The target is the IrrE N-terminal-like domain-containing protein from Desulfonatronospira.

Target sequence: MRVAIVNFSRQSLVSPHEIRAAVERLPREHYAKIKIIRYDPERSLALEMAYINNNPESLRARGTYLHDWDSSDSVVVIYPFKTRDGFFHTLYHEIGHHVFFRVLDQGLRDEWFALRRAEKGFVSKRARKDAREDFAETYSCLCFRTHLLYHAPGKADFMRRKVFRSVIATRRYI

Starting nanobody, numbered sequentially rather than by an antibody scheme: DVQLQASGGGSVQAGGSLRLSCVASQNLSSFYVLGWYRQVPGSQRERVALINSRNPFLAGSVEGRFTISRDNAKNSIYLQMNNLKPEDSAVYYCRAIGAYDYWGQGTQVTVSS

Predicted structure:
Amino acid sequence: MRVAIVNFSRQSLVSPHEIRAAVERLPREHYAKIKIIRYDPERSLALEMAYINNNPESLRARGTYLHDWDSSDSVVVIYPFKTRDGFFHTLYHEIGHHVFFRVLDQGLRDEWFALRRAEKGFVSKRARKDAREDFAETYSCLCFRTHLLYHAPGKADFMRRKVFRSVIATRRYI
Amino acid sequence: DVQLQASGGGSVQAGGSLRLSCVASQNLSSFYVLGWYRQVPGSQRERVALINSRNPFLAGSVEGRFTISRDNAKNSIYLQMNNLKPEDSAVYYCRAIGAYDYWGQGTQVTVSS
């Protein structure tokens, strides 16, 4: 029912109330299946993911999106952050992964892949990496800091019309 | 809170086998990385075997001899240890990492020559 906000007492930049408010401004279908948003100050999950997957990029992760194929629920894990803006960017980035994999149907994912091939602009350097990161970064920019969307207007329009469908009209002022 | 109960340790001659079990008090589906670590007194814990949703990882020193598996219906993970060597003697700990990071209490494995 409600997402559990866990272990954020281990830092003082954001409160569980602020996190819940930031999540609940999204369309309900974007967060209804997110079970837990957890703070991991030791980076335990990132370290073990880097090891088990032989993927050193996991060591640089600011958050991790997990889904369990045996259940319908997703988990977001957030690693240490230095600023409030950095936190919210990461939070919405990881929720963006959840939306891409668990909320969009395959038709919409296919449209995103085609749009990425057609549009040259990216909202960030991280968005250049692959289509999944591009989606999550564009999703985050729509939710939190919108000036970067000028670099990817087609992707921004897709987010507004196809992903959010008019639900988030004024969230840019968080 | 999640509790992890490790069992199956004991004494065995070199070349023998043991099977460790770890039972969780809650559903394992919310944990991304499950596994076994071991510790000899005076040393840090070291990775032995890990498993995510589908794929195992085994430390080089135990590859080919140990197998890790999970049984979500029983909320359990297992470590099958074959061809045991004296250097495998340690306290073995299970761990579950995901939304939470939990450790079991450990089970002693002693391999004599």

All structures here are computed, and each verdict on binding is a prediction from a modeled interface, not a measurement.

## Mutant 1

The binder changes L to Y at position 50 in CDR2 and D to N at position 101 in CDR3. The starting design has no reliable pose, so neither old residue has known contacts. The pair is predicted to be deleterious. The mutant's pose is also uncertain and offers no explanation.

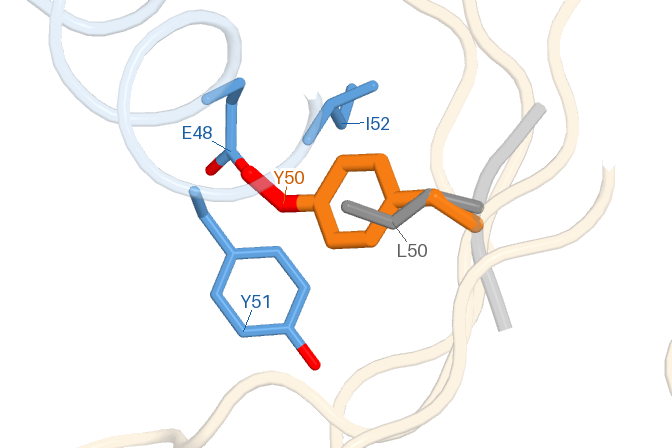
L to Y at position 50 with target E48, Y51 and I52; in close-ups, old side chains are gray, new ones orange and target residues blue. These views use one predicted model apiece and draw its polar contacts as dashes; the text goes by what most predictions agree on, which may be fewer bonds.

## Mutant 2

Again from the start, with its contacts unknown, the replacements are S to E at position 29 in CDR1 and Y to R at position 100 in CDR3. Together they are predicted to destabilize the complex. Both add charge, but without a dependable pose neither can be matched to a target partner.

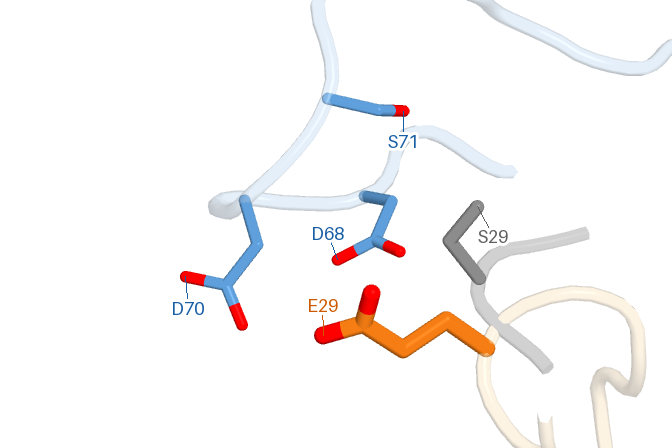
S to E at position 29, with target D68, D70 and S71.

## Mutant 3

Two CDR3 neighbors, neither reliably placed on the target, change together: G to D at position 98 and A to Q at position 99. Relative to the start, the mutant is predicted to be deleterious. Its placement stays unresolved, and so does the cause.

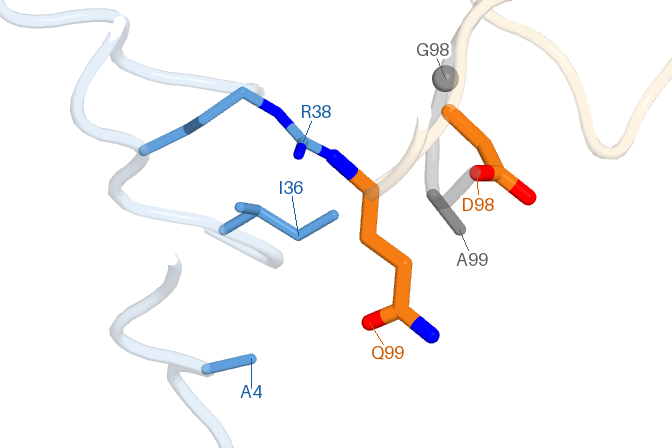
G to D at position 98 and A to Q at position 99, with target A4, I36 and R38 and the old binder overlaid on the new pose.

## Mutant 4

In CDR1, where the start also has no assignable contacts, the replacements are S to N at position 30 and V to I at position 33. They are predicted to stabilize the complex, and this mutant becomes the running best.

A credible pose now appears. Binder I33 rests against E48, M49 and I52 on a target helix, while N30 finds no consistent partner. Isoleucine's extra carbon plausibly fills out this largely nonpolar contact, although the two replacements are not tested separately.

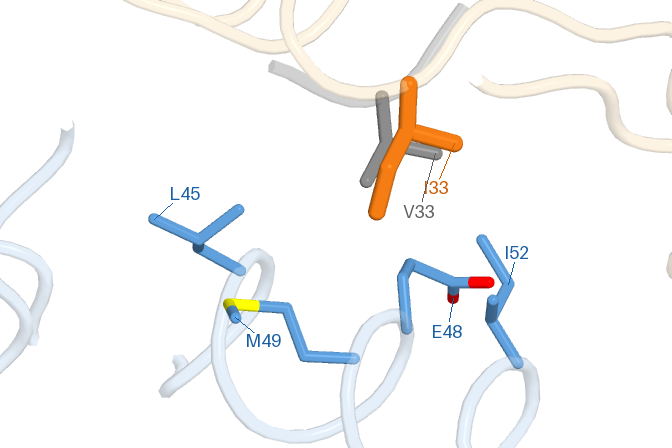
V to I at position 33, with target L45, E48, M49 and I52.

## Mutant 5

This mutant changes N to S at position 55, P to T at position 56 and A to G at position 99. The first two old residues, in CDR2, have no lasting target contact, while the backbone of A99 hydrogen-bonds to target R38. The combination is predicted to be beneficial and is carried forward.

Binder G99 keeps that bond, and S55 and T56 graze target I52. Binder N52 gains packing on I52, F57 moves from I52 to target Y51, and L50 loses Y51. Removing a proline and adding a glycine may let both loops settle more comfortably.

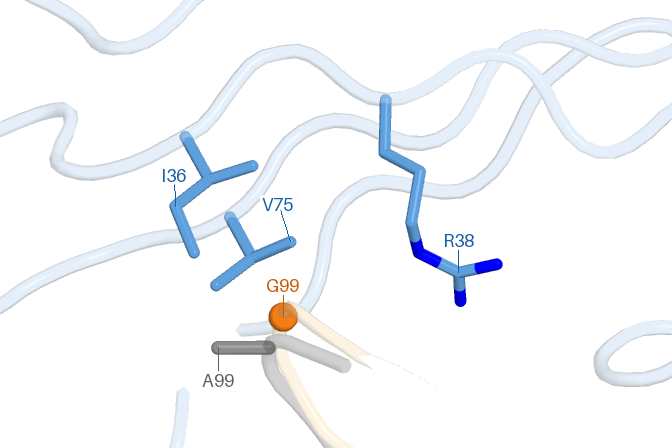
A to G at position 99, with target I36, R38 and V75.

## Mutant 6

The replacements are S to I at position 29, R to S at position 54 and D to M at position 101. In the running best, S29 lies against target D70, R54 lies against W69, and D101 brushes S44. The set is predicted to be deleterious.

Binder I29 still meets D70 and M101 packs against target R38, S44 and L45, but S54 has no stable contact. Losing W69, or putting a hydrophobic group beside an aspartate, may outweigh the methionine's added packing.

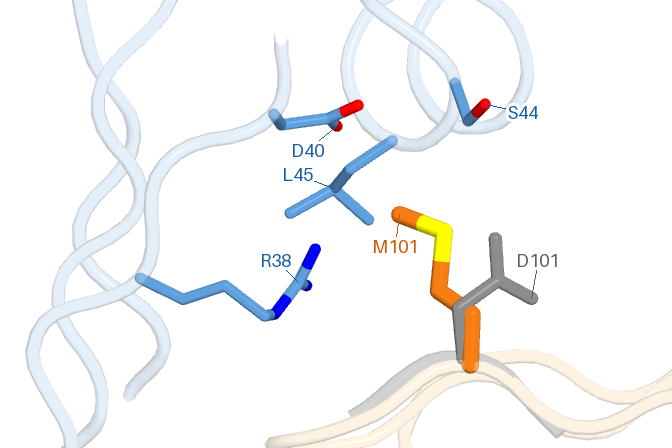
D to M at position 101, with target R38, D40, S44 and L45.

## Mutant 7

The only replacement is F to I at position 31, where the CDR1 phenylalanine just reaches target D68. It is predicted to stabilize the complex, giving a new running best.

Binder I31 itself only skims target W69. However, N30 now packs against target I36 and V75, and I97 trades target E48 for S44, while R54 leaves W69. The benefit is probably indirect, with the smaller side chain letting CDR1 sit against the target's strands.

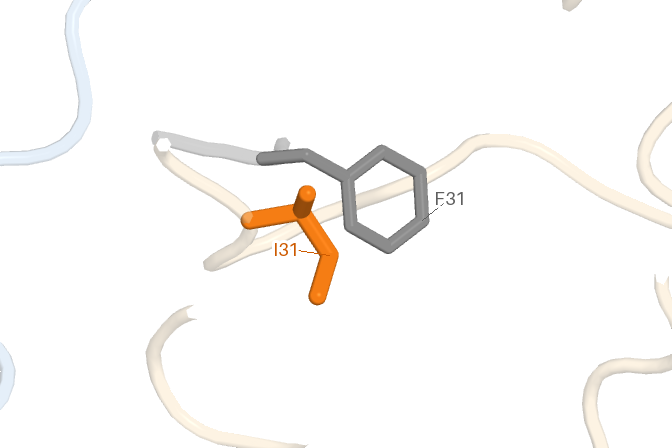
F to I at position 31, with no target residue near enough to draw.

## Mutant 8

This mutant changes I to M at position 33, L to V at position 50 and G to N at position 99. Binder I33 contacts target E48, M49 and I52, L50 contacts E48 and I52, and the G99 backbone bonds to R38. The trio is predicted to destabilize the complex severely.

Binder M33 exchanges M49 for L45, V50 keeps the same partners, and N99 meets target V6 in place of the R38 bond. Binder I31 and Y32 gain contacts, but N30 loses target V75 and I97 loses S44 and L45. The lost backbone bond and disturbed helix packing are both plausible causes.

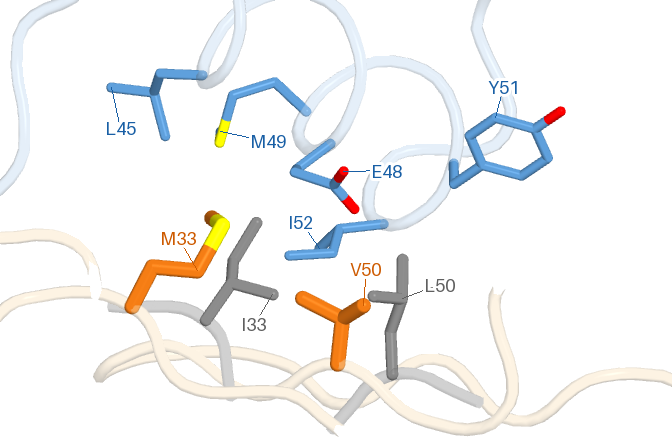
I to M at position 33 and L to V at position 50, with target L45, E48, M49, Y51 and I52.

## Mutant 9

Here the replacements are I to T at position 33 and Y to F at position 100. Binder I33 sits on target E48, M49 and I52, and Y100 on V6 and I36. Compared with the running best, the pair is predicted to be deleterious.

Binder F100 retains both partners and I97 picks up E48, but T33 keeps only a faint touch on I52. Threonine, shorter and more polar, probably leaves the helix contact underfilled.

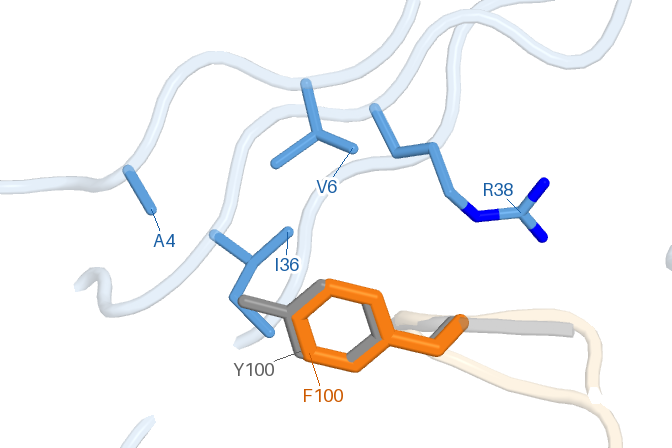
Y to F at position 100, with target A4, V6, I36 and R38.

## Mutant 10

CDR3 changes I to L at position 97 and G to D at position 98. Binder I97 packs against target S44 and L45, and G98 hydrogen-bonds to R38 through its backbone. These replacements are predicted to destabilize the complex.

Binder L97 adds target E48, and D98 forms a salt bridge with R38 in place of the backbone bond. Binder I31 and R47 gain contacts, but N30 loses target I36 and V75, and Y32 loses L66. The new charge pair apparently fails to repay the disturbance to CDR1.

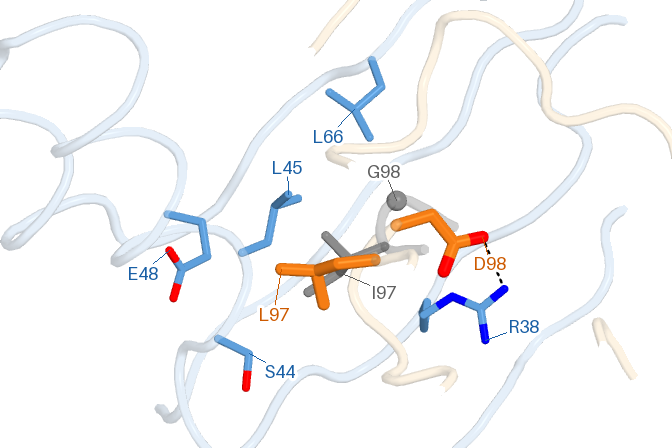
I to L at position 97 and G to D at position 98, with target R38, S44, L45, E48 and L66.

## Mutant 11

Two tyrosines are replaced: Y to D at position 32 and Y to H at position 100. The first touches target L66, and the second V6 and I36. The mutant is predicted to be beneficial and takes over as the running best.

Binder D32 still meets L66, while H100 keeps only I36. No new contact explains the gain. Smaller side chains may simply fit better, but neither replacement can be credited alone.

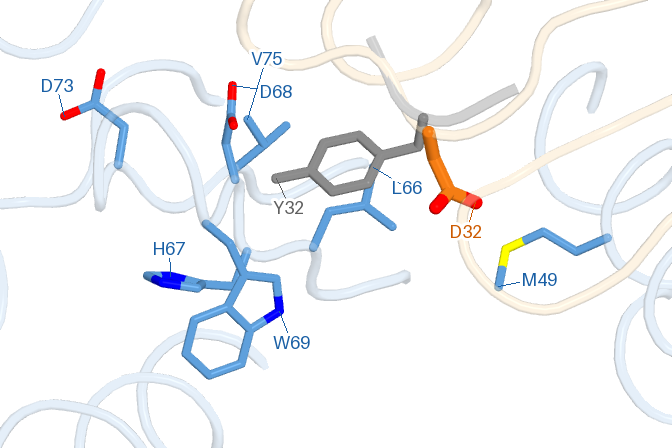
Y to D at position 32, with target M49, L66, H67, D68, W69, D73 and V75.

## Mutant 12

The binder changes N to S at position 30 and H to F at position 100. Its N30 packs on target I36 and V75 and makes a backbone hydrogen bond with D68, while H100 rests on I36. The two replacements are predicted to be deleterious.

Binder F100 keeps I36, but S30 only brushes target K35, I36, D68 and V75. New hydrogen bonds, from binder S29 to K35 and R47 to target Y51, do not compensate. Serine is probably too short to fill asparagine's place.

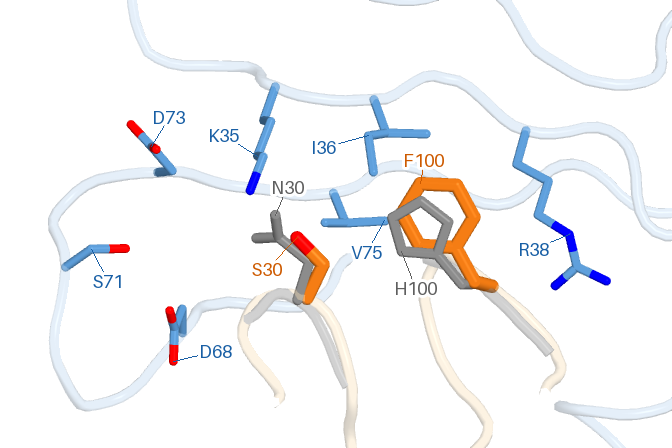
N to S at position 30 and H to F at position 100, with target K35, I36, R38, D68, S71, D73 and V75.

## Mutant 13

The replacements are N to D at position 30 and G to S at position 98. Beforehand, N30 engages target I36, V75 and D68, and the G98 backbone bonds to R38. A large destabilization of the complex is predicted.

The pose shifts. Binder D30 makes a salt bridge with target K35 and a backbone hydrogen bond with R38, which S98 also hydrogen-bonds. Binder L28 and S29 gain contacts, but I33 loses target E48 and M49, and H100 loses I36. The new carboxylate may favor K35 over the acidic D68, pulling the binder away from its packing.

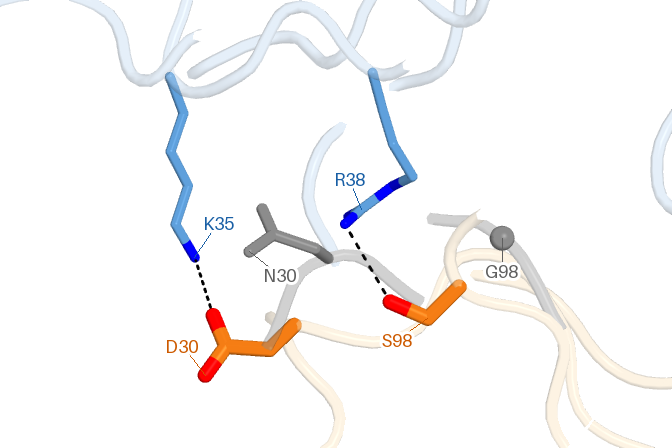
N to D at position 30 and G to S at position 98, with target K35 and R38 and the old binder overlaid on the new pose.

## Mutant 14

This mutant changes D to N at position 32, I to T at position 33 and S to G at position 55. Binder D32 touches target L66, I33 contacts E48, M49 and I52, and S55 grazes I52. The set is predicted to be strongly deleterious.

Binder N32 and G55 preserve the old contacts, and framework R70 reaches target W69, but T33 has no persistent partner. As in mutant 9, lost packing at position 33 is the likeliest cause, though it is not isolated.

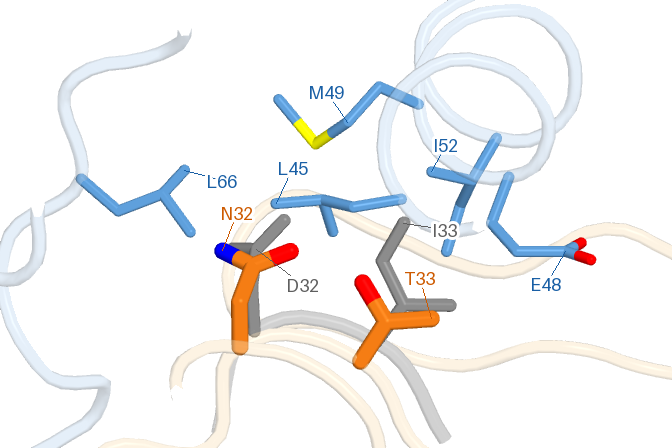
D to N at position 32 and I to T at position 33, with target L45, E48, M49, I52 and L66.

## Mutant 15

The single replacement is L to K at position 28, where the CDR1 leucine lightly touches target D68. It is predicted to destabilize the complex markedly.

Binder K28 makes the same slight contact and no salt bridge, so the contacts do not explain the loss. Leucine may help hold the loop's shape.

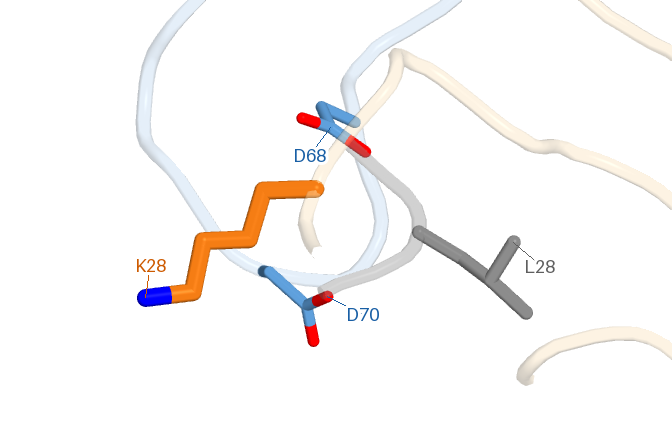
L to K at position 28, with target D68 and D70 and the old binder overlaid on the new pose.

## What the predictions favor

The best design overall is mutant 11, which also carries the replacements from mutants 4, 5 and 7. It has a confident modeled interface and is predicted to bind far better than the start.

Final sequence: DVQLQASGGGSVQAGGSLRLSCVASQNLSNIDILGWYRQVPGSQRERVALINSRSTFLAGSVEGRFTISRDNAKNSIYLQMNNLKPEDSAVYYCRAIGGHDYWGQGTQVTVSS

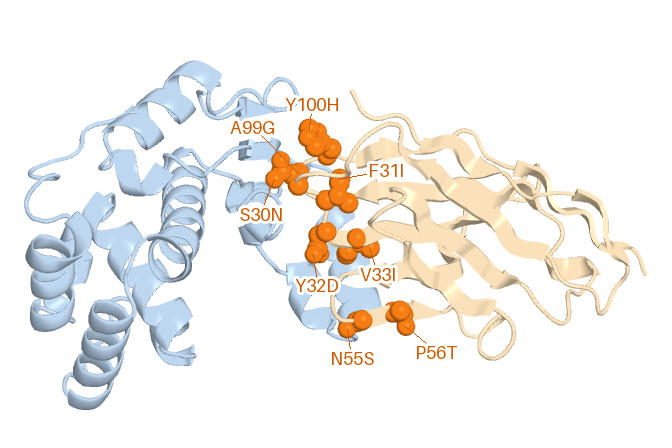
The whole final complex, with the target pale blue, the binder pale orange and side chains that differ from the start as orange spheres.

On the target's helix, the predictions favor hydrophobic packing. Binder I33 covers E48, M49 and I52, I97 covers S44 and L45, and L50, N52 and F57 gather around I52, with F57 also on Y51. Target E48 takes salt bridges from binder R47 and R95 and a hydrogen bond from Y37, though these three positions are never varied.

On the target's strands, the predictions favor compact residues. Binder N30, neutral and polar, fits against I36 and V75 and bonds to D68, while D32 meets L66 and H100 meets I36. Glycines at positions 98 and 99 offer their backbones to target R38. Away from the main contacts, isoleucine is preferred to phenylalanine at position 31, and leucine to lysine at 28.

The predictions disfavor mutants with threonine or methionine at position 33, serine or aspartate at 30, or the tested side chains in place of glycine at 98 and 99, although each of these comes with other replacements. They also argue against adding a salt bridge to target K35 or R38 at the expense of existing packing.